Q: The target is a JAB domain-containing protein, and the binder is a nanobody, each numbered sequentially along its chain.

Target: MPQLREYLTPGEERVGFILRSGEIVEVKNVCEKPEEGFEVSGDDLLKHLPEIVGTWHTHPSGSSNLSMEDMAGFLNWPDWEHFIVGQDGVTRYVVSEGDLLVA

Starting binder: QVQLQESGGGLVQAGGSLRLSCAASGTITRSKIVGWYRQAPGKERELVAGITKTGYTYYADSVKSRFTISRDNAKNTVYLQMNSLKPEDTAVYYCAAWDSFGFPERYWGQGTQVTVSS

Co-folded model of the target and the binder:
């Protein structure tokens, strides 16, 4: 998913979904401190939920490595692929038998 | 921790109606989404209906116009009114709630069996 690199912009974390169609959708980061994390609204999640096959979010001042919060969130959605966009590029994570793997 | 308890399942003849309830205990009151999934034997679990804290609703195409999701915040309960039931609606119905930081953590109930006879 190298096209995700263009979402890496300074300041705030950006977040979105990858739909079954292949469409990349950005949604509003509703986090109280969006420079330090992200939160997706219930309305945006529910609107796309049946079509979601993956997630993406950006680390504007860091690497594409997992944080503890990222790991917890990804493990809650084990059927999706999860992409982190960092200064080092884009890393894909998948859940296999309760563990996260770089794929 | 959030605990979810479904009720209202059972055996009903085709064309009939059932109302499922999802009662929450603990601290569900800030949940972003409460929804109903169903799973028939040999099939994947599917999202049937959902409702957000703000009142936005979702319905799967297979149940649209027949099912209605509603929320009673005072009772901390979500309902699924299922009308014009068909044998293909036979499944275990699960209540789920999403509470959030980042991508929401999802909580599941134990499930309630709905069986629609022809």
């Amino acid at each position: 998913m190298p096209q995700l690199r263009e979402y890496l912009t300074p300041g705030e974390e950006r977040v979105g979904f990858i739909l079954r169609s292949g469409e990349i959708v950005e949604v509003k980061n509703v986090c109280e401190k969006p420079e330090e994390g992200f939160e997706v609204s219930g309305d945006d999640l529910l609107k796309h939920l049946p079509e979601i096959v993956g997630t993406w979010h950006t680390h504007p001042s860091g690497s594409s490595n997992l944080s503890m919060e990222d790991m917890a969130g990804f493990l809650n959605w084990p059927d999706w692929e999860h992409f982190i966009v960092g200064q080092d590029g884009v890393t894909r994570y998948v859940v296999s038998e309760g563990d996260l793997l770089v794929a | 921790q959030v605990q979810l308890q479904e009720s209202g399942g059972g055996l009903v003849q085709a064309g009939g109606s059932l109302r499922l309830s999802c009662a929450a205990s603990g601290t569900i009151t800030r949940s972003k989404i409460v929804g109903w999934y169903r799973q028939a034997p040999g099939k994947e679990r599917e999202l049937v209906a959902g409702i957000t804290k703000t009142g936005y609703t979702y319905y799967a195409d297979s149940v649209k116009s027949r099912f209605t999701i509603s929320r009673d915040n005072a009772k901390n309960t979500v309902y699924l009114q299922m009308n014009s039931l068909k044998p293909e609606d036979t499944a275990v119905y699960y209540c789920a709630a999403w509470d959030s930081f980042g991508f929401p953590e999802r909580y599941w109930g134990q499930g309630t069996q709905v069986t629609v006879s022809s």

A: All structures and outcomes here come from comparing computed models, and none is measured.

Q: In the binder, take I to V at position 33 in CDR1, T to S at 52 in CDR2, and F to G at 101 and G to S at 102 in CDR3. On the target, the isoleucine touches G42, L45 and L46, the threonine G42, D43 and L46, and the phenylalanine E69; the glycine grazes F38 to V40. Which way would binding move?

A: Sharply upward, the model predicts, so this variant becomes the parent for further changes. Binder S102 hydrogen-bonds to the target's F38 backbone, S52 keeps a hydrogen bond to target D43, and F103 reaches target G73. Better anchoring of CDR3 may help, but no single change can be credited.

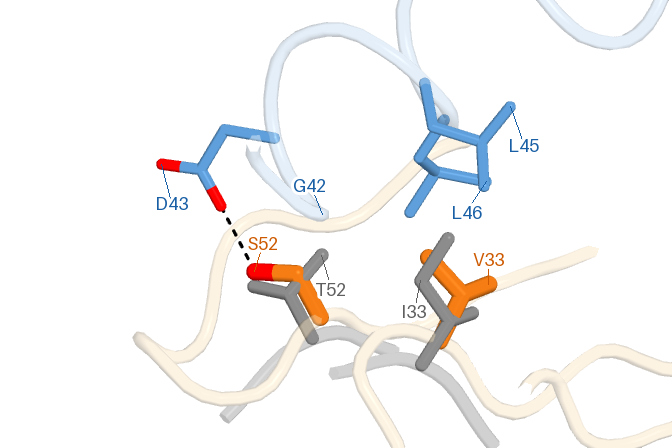
T to S at 52 and I to V at 33 near target G42, D43, L45 and L46, with old side chains gray, new ones orange and target residues blue. The close-ups each come from a single predicted structure, whose polar contacts are dashed; the text goes by what most predictions agree on, which may be fewer bonds.

Q: Binder P104 rests against target W77 and hydrogen-bonds to it through its backbone. Does P to T at position 104 bind more tightly than the parent?

A: No, predicted binding is weaker. The backbone bond moves to target N76. Proline's rigid ring may hold the loop against W77.

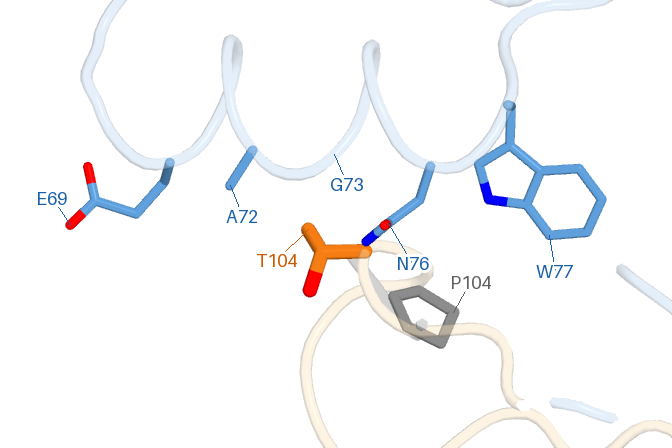
P to T at 104, near target N76 and W77.

Q: Take G to I at position 50, F to L at 103, E to R at 105 and R to K at 106. On the target, the glycine grazes L46, the phenylalanine meets F38, G73 and F74, the glutamate brushes N76, and the arginine forms a salt bridge with D79. My colleague expects poorer binding. Do you?

A: Yes, far poorer in the prediction. The binder cannot be placed reliably, so contacts offer no explanation.

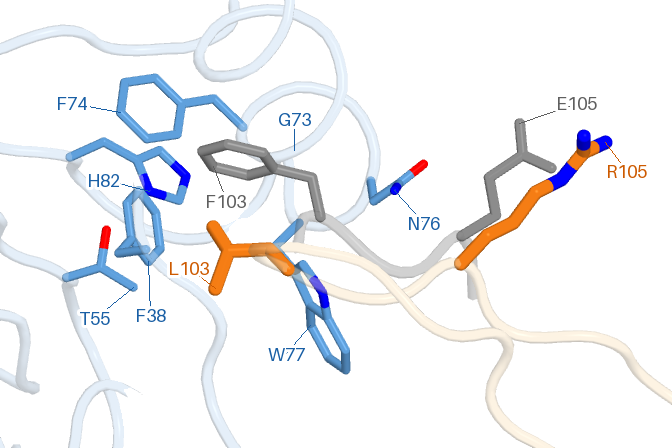
F to L at 103 and E to R at 105, near target F38, F74 and N76.

Q: Consider S to Y at position 102, P to S at 104, E to H at 105 and R to V at 106, which meet target F38, W77, N76 and D79 respectively. Is binding raised, lowered or preserved?

A: Lowered, in the model. Binder Y102 leans on target F38, S104 bonds to target N76, and V106 touches target W77. These probably fail to replace the F38 hydrogen bond and D79 salt bridge.

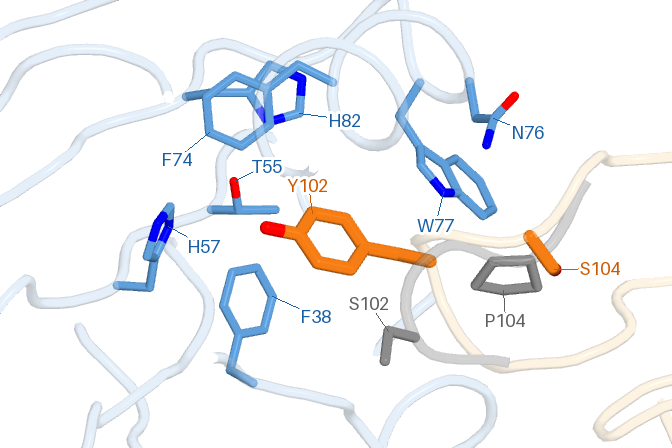
S to Y at 102 and P to S at 104 near target F38, N76 and W77, with the old binder overlaid on the new pose.

Q: Binder Y56 lies on target D43, L46 and K47, and binder F103 on target F38, G73 and F74. What is expected of Y to G at position 56 with F to I at 103?

A: Predicted binding is greatly impaired, and no dependable arrangement emerges. Removing aromatic rings from two separate patches may cost too much packing.

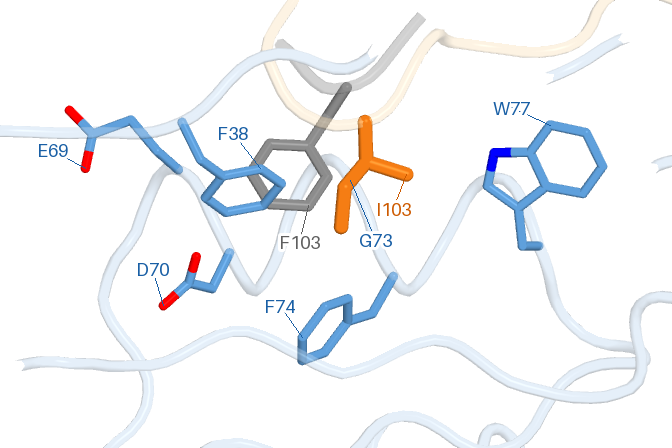
F to I at 103, near target F38, G73 and F74.

Q: Binder G101 skims target E39, and binder S102 bonds to the target's F38 backbone. If the parent acquires G to Y at position 101 and S to N at 102, where does binding go?

A: Downward, by prediction. The asparagine keeps the bond, while the tyrosine hardly reaches F38. Lost packing elsewhere may matter: binder Y58 leaves target L46, and binder F103 leaves target F74.

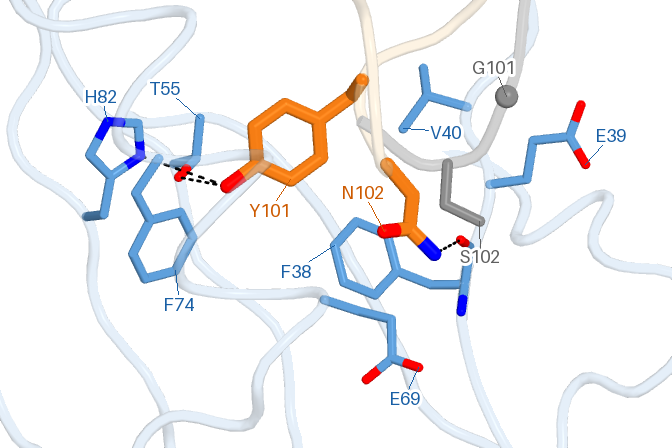
S to N at 102 and G to Y at 101, near target F38 and E39.

Q: Take S to D at position 52, Y to N at 56, W to F at 98 and P to S at 104. The first three cover the target helix from D43 to L49, and the proline meets target W77. Is binding tighter?

A: No, it is predicted to be much weaker, with no trustworthy placement. An aspartate beside target D43 could be repelled, and smaller side chains could cover the helix less well.

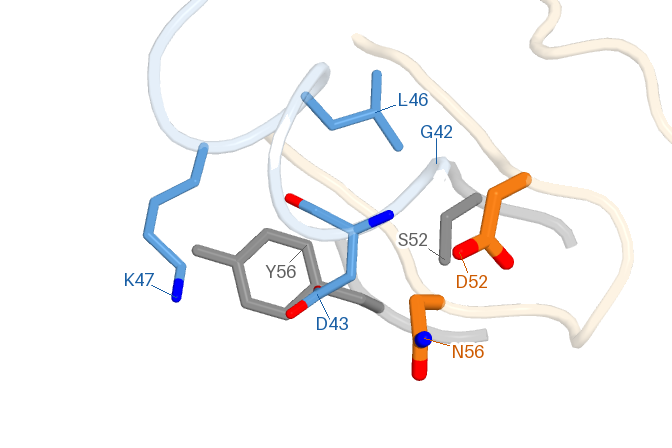
S to D at 52 and Y to N at 56, near target D43, L46 and K47.

Q: Binder T54 hydrogen-bonds to target D43, and binder F103 sits against target F38, G73 and F74. Does T to S at position 54 with F to Y at 103 bind more poorly, as my colleague thinks?

A: No, it is predicted to bind more strongly, and becomes the parent. The serine keeps the D43 bond. The tyrosine retains the ring's contacts, adds target E69, D70 and W77, and hydrogen-bonds to D70 and, through its backbone, to target N76. Its hydroxyl plausibly suits this aromatic pocket's acidic rim, though the two changes are not separated.

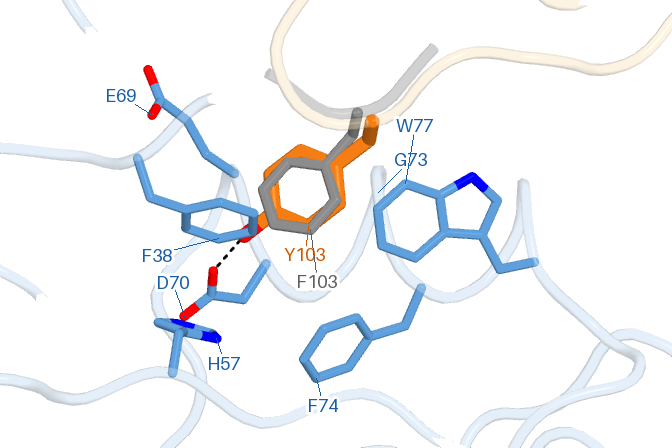
F to Y at 103, near target F38, D70, F74 and W77.

Q: Consider V to A at position 33, Y to N at 58, S to Y at 102 and Y to F at 103. The first two touch the target helix around L46, the others target F38 and the D70 pocket. Does binding rise, fall or hold?

A: It falls in the model. Binder Y102 takes over bonding to target D70, and N58 bonds to the helix backbone, but A33 has no stable contact and binder K32 loses its salt bridge to target E39. The losses apparently outweigh the gains.

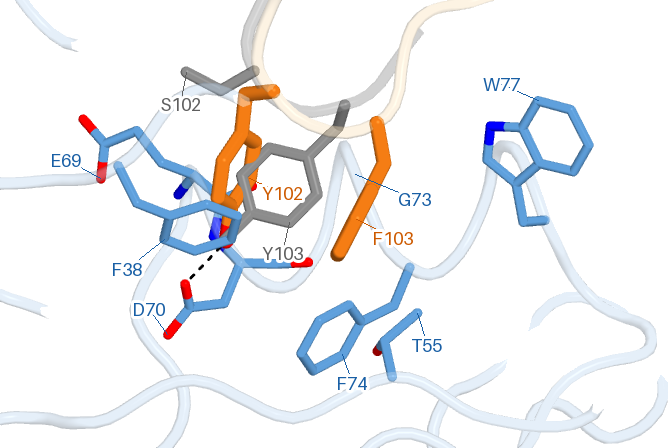
Y to F at 103 and S to Y at 102, near target F38, E69 and D70.

Q: Give the expected outcome of Y to S at position 56, Y to I at 58, Y to S at 103 and R to K at 106. The tyrosines cover the target's L46 helix and D70 pocket, and the arginine pairs with target D79.

A: Binding is predicted to be severely impaired. The model settles on no convincing complex, perhaps because so much aromatic surface is gone.

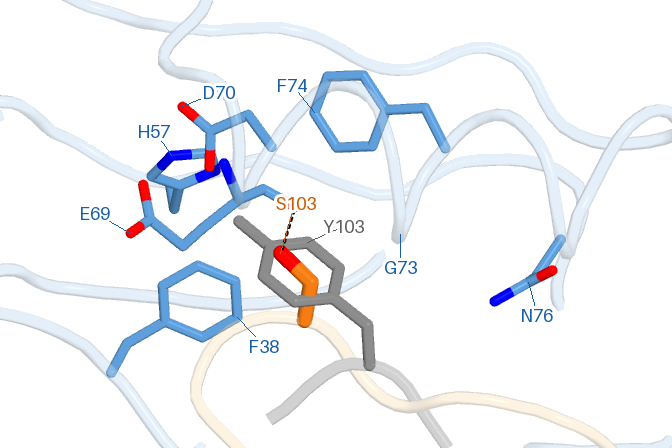
Y to S at 103, near target F38, D70 and F74.

Q: Binder E105 rests on target N76. With E to Y at position 105, which way would binding move?

A: Upward, the model predicts, and this becomes the parent. The tyrosine also rests on N76, so the contacts do not explain the gain. A neutral ring may simply cover that amide better.

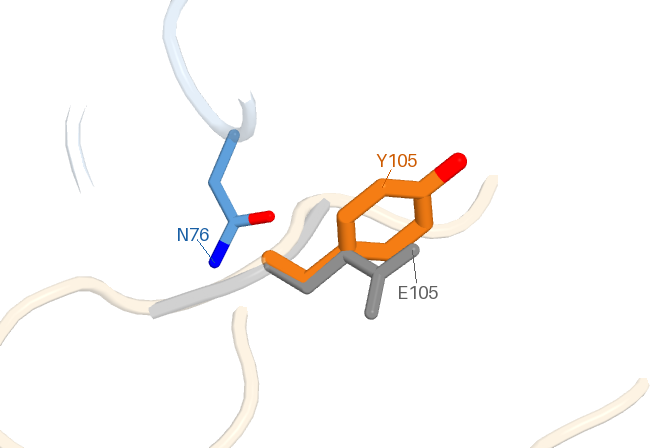
E to Y at 105, beside target N76.

Q: Binder Y56 covers target D43, L46 and K47, and binder R106 pairs with target D79. Does Y to R at position 56 with R to H at 106 bind more tightly?

A: No, modelled binding is far weaker. The new arginine touches only D43, and the histidine trades the salt bridge for target N76 and W77. Both losses could contribute.

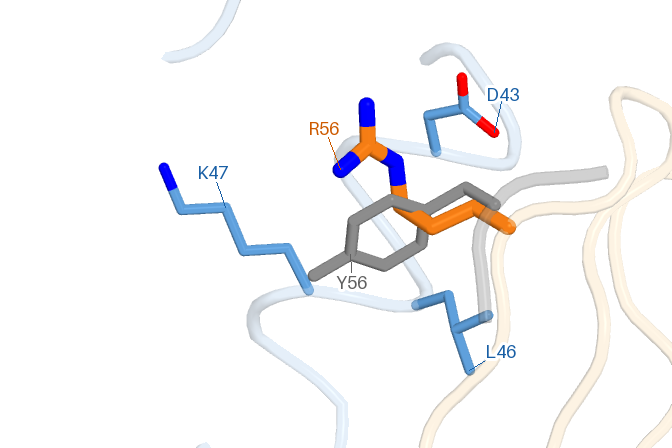
Y to R at 56, near target D43, L46 and K47.

Q: Take V to L at position 33, S to G at 102, Y to V at 103 and P to L at 104. On the target, these meet G42 and L46, F38, the D70 pocket, and W77 respectively. My colleague suspects weaker binding. What is your view?

A: The prediction agrees, by a wide margin. Both leucines keep contact, but the glycine loses the F38 bond and the valine only brushes F38. An emptied pocket is a likely contributor.

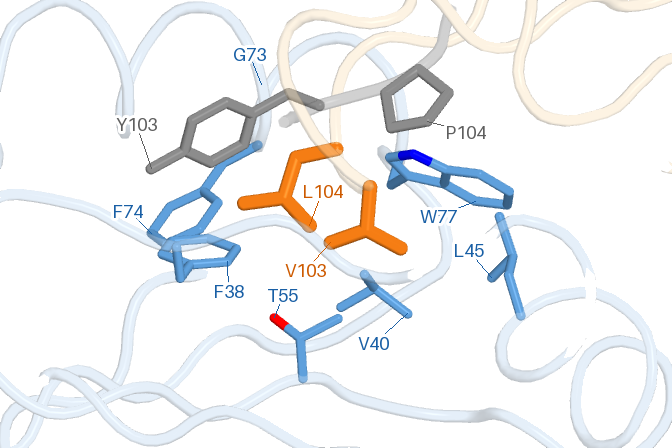
Y to V at 103 and P to L at 104, near target F38, F74 and W77.

Q: Binder S100 has no consistent target contact. Does S to V at position 100 raise, lower or preserve binding?

A: It lowers predicted binding steeply. The valine packs against target V40, L45 and W77 and makes a backbone bond with V40, but the binder shifts, and its K32 loses links to target E39, V40 and G42. The new contacts seem to displace better ones.

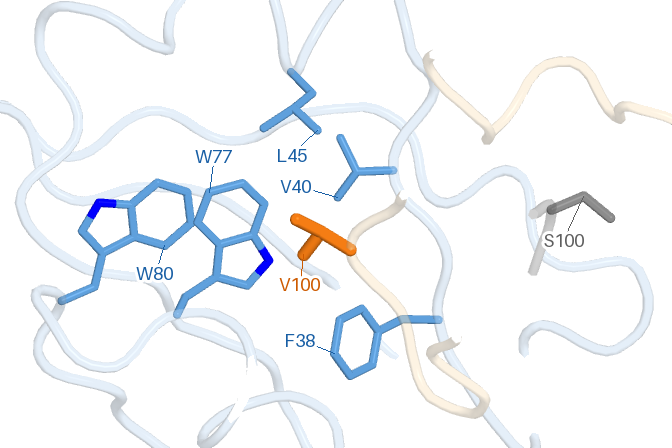
S to V at 100 near target V40, L45 and W77, with the old binder overlaid on the new pose.

Q: What is expected of R to H at position 106 alone, where the arginine pairs with target D79?

A: Much weaker predicted binding. The histidine bonds to the target's N76 backbone and touches W77, but the salt bridge disappears, and binder Y103 loses hold of those same two residues. Shorter and mostly neutral, histidine probably cannot serve D79.

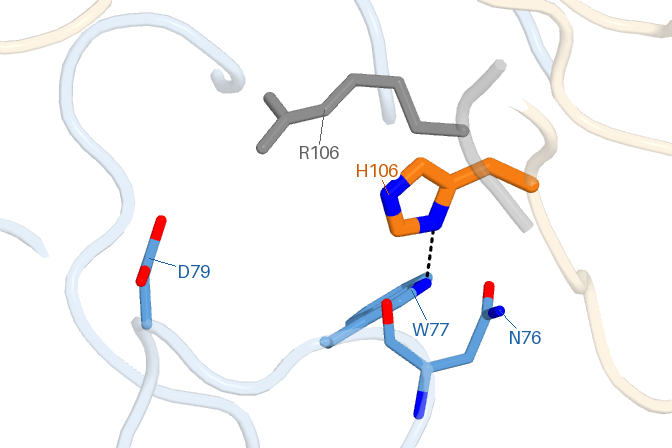
R to H at 106, near target N76, W77 and D79.

Q: Suppose the parent acquires Y to S at position 56, W to I at 98, S to G at 102 and Y to L at 103. The tryptophan touches target L45, L49 and W80; the others meet the target's L46 helix, F38 and D70 pocket. Where does binding go?

A: Far downward, in the model. The serine bonds to target D43 and the leucine occupies the pocket, but the bonds to target F38 and D70 vanish, as does the D79 salt bridge. The isoleucine misses L49 and W80. Smaller residues probably fit these surfaces less well.

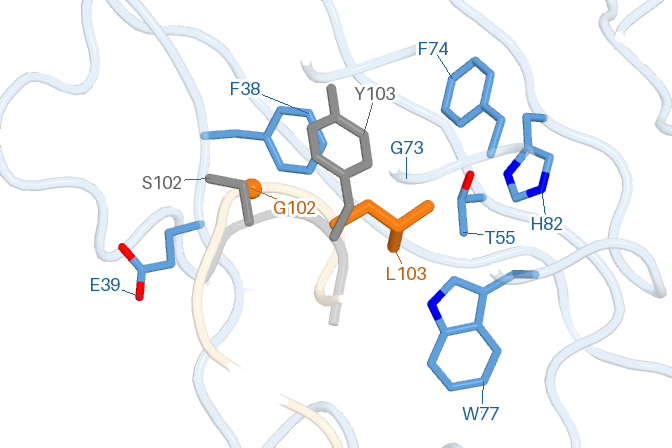
Y to L at 103 and S to G at 102, near target F38, F74 and W77.

Q: Take Y to R at position 58, S to R at 102, P to I at 104 and R to N at 106. Their target partners are L46 and P50, F38, W77, and D79 respectively. Is binding tighter?

A: No, it is computed to be much weaker. Binder R58 forms a salt bridge with target E51, and R102 with target E13 and D70. These apparently cannot offset losing the D79 bridge and the hydrogen bonds to F38 and W77.

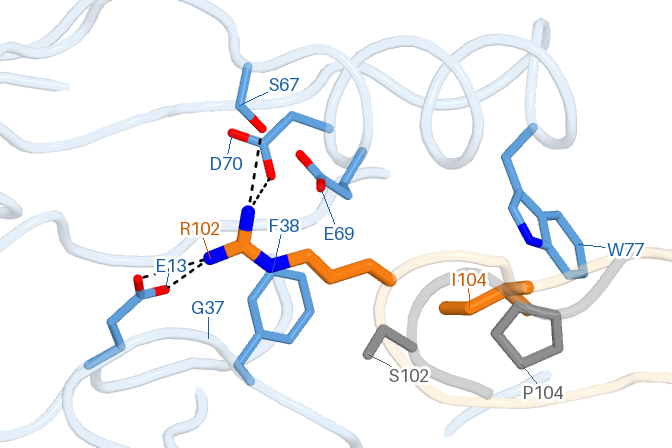
S to R at 102 and P to I at 104, near target E13, F38, D70 and W77.

Q: Take S to A at position 54, Y to W at 58, G to I at 101 and S to D at 102. On the target, the serines bond to D43 and F38, the tyrosine touches L46 and P50, and the glycine skims E39. Is binding poorer, as my colleague believes?

A: Yes, much poorer by prediction. The tryptophan keeps the tyrosine's contacts and the isoleucine finds no steady partner. Both serine hydrogen bonds are lost, which may explain the drop.

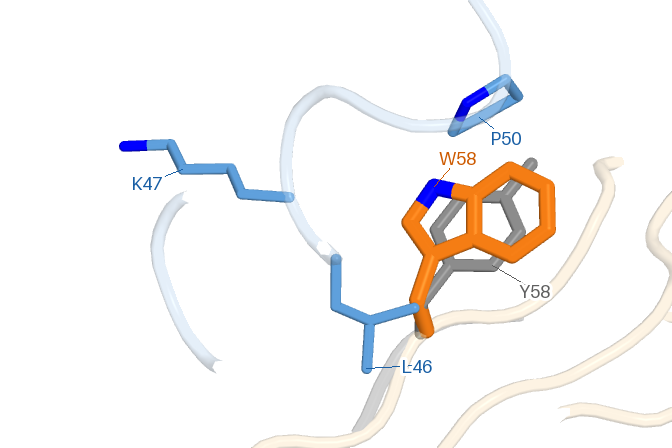
Y to W at 58, near target L46, K47 and P50.

Q: Consider S to V at position 100, which lacks a steady partner, with R to H at 106, which pairs with target D79. Is binding raised, lowered or preserved?

A: Greatly lowered in the model, as with each change alone. The valine lodges against target V40, L45, W77 and W80, and the histidine touches target N76. A shifted binder and the missing D79 bridge are the likely causes.

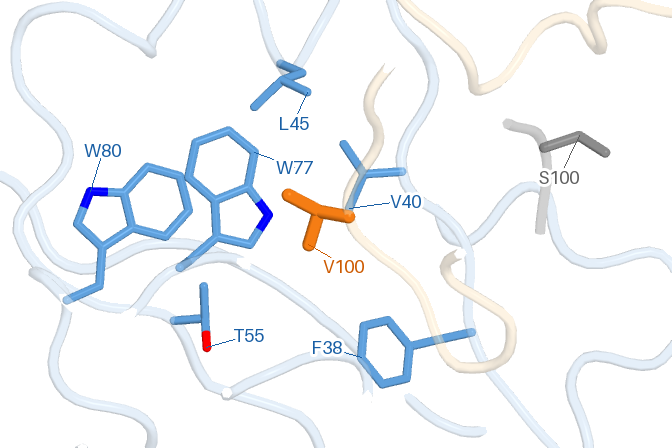
S to V at 100 near target V40, L45, W77 and W80, with the old binder overlaid on the new pose.

Q: Which design comes out best?

A: The one carrying V33, S52, S54, G101, S102, Y103 and Y105, which is predicted to bind far better than the start, with a confidently modelled interface.

Its sequence: QVQLQESGGGLVQAGGSLRLSCAASGTITRSKVVGWYRQAPGKERELVAGISKSGYTYYADSVKSRFTISRDNAKNTVYLQMNSLKPEDTAVYYCAAWDSGSYPYRYWGQGTQVTVSS

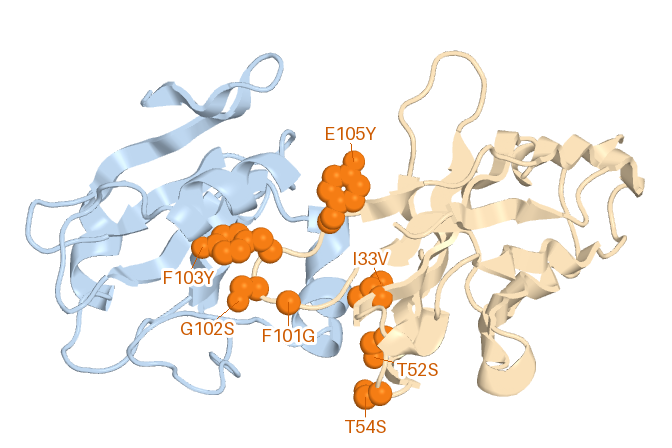
The whole final complex, with the target pale blue, the binder pale orange and side chains that differ from the start as orange spheres.

Q: What does this target want from a binder?

A: The predictions favor aromatic packing framed by well-placed polar bonds. Binder V33, L47, Y56, Y58 and W98 cover the target's hydrophobic L45, L46, L49 and P50, while small hydroxyl side chains at 52 and 54 bond to target D43. Binder K32 pairs with target E39.

In CDR3, they favor serine at 102 for the target's F38 backbone, tyrosine at 103 for its D70 pocket, proline at 104 against its W77, tyrosine at 105 over its N76, and arginine at 106 for its D79.

Single changes argue against valine at 100, threonine at 104 and histidine at 106. Removing the rings at 56, 98 or 103 also looks unfavorable, though that evidence comes only from combined changes. Extra contacts tend not to help in these models when they displace existing anchors.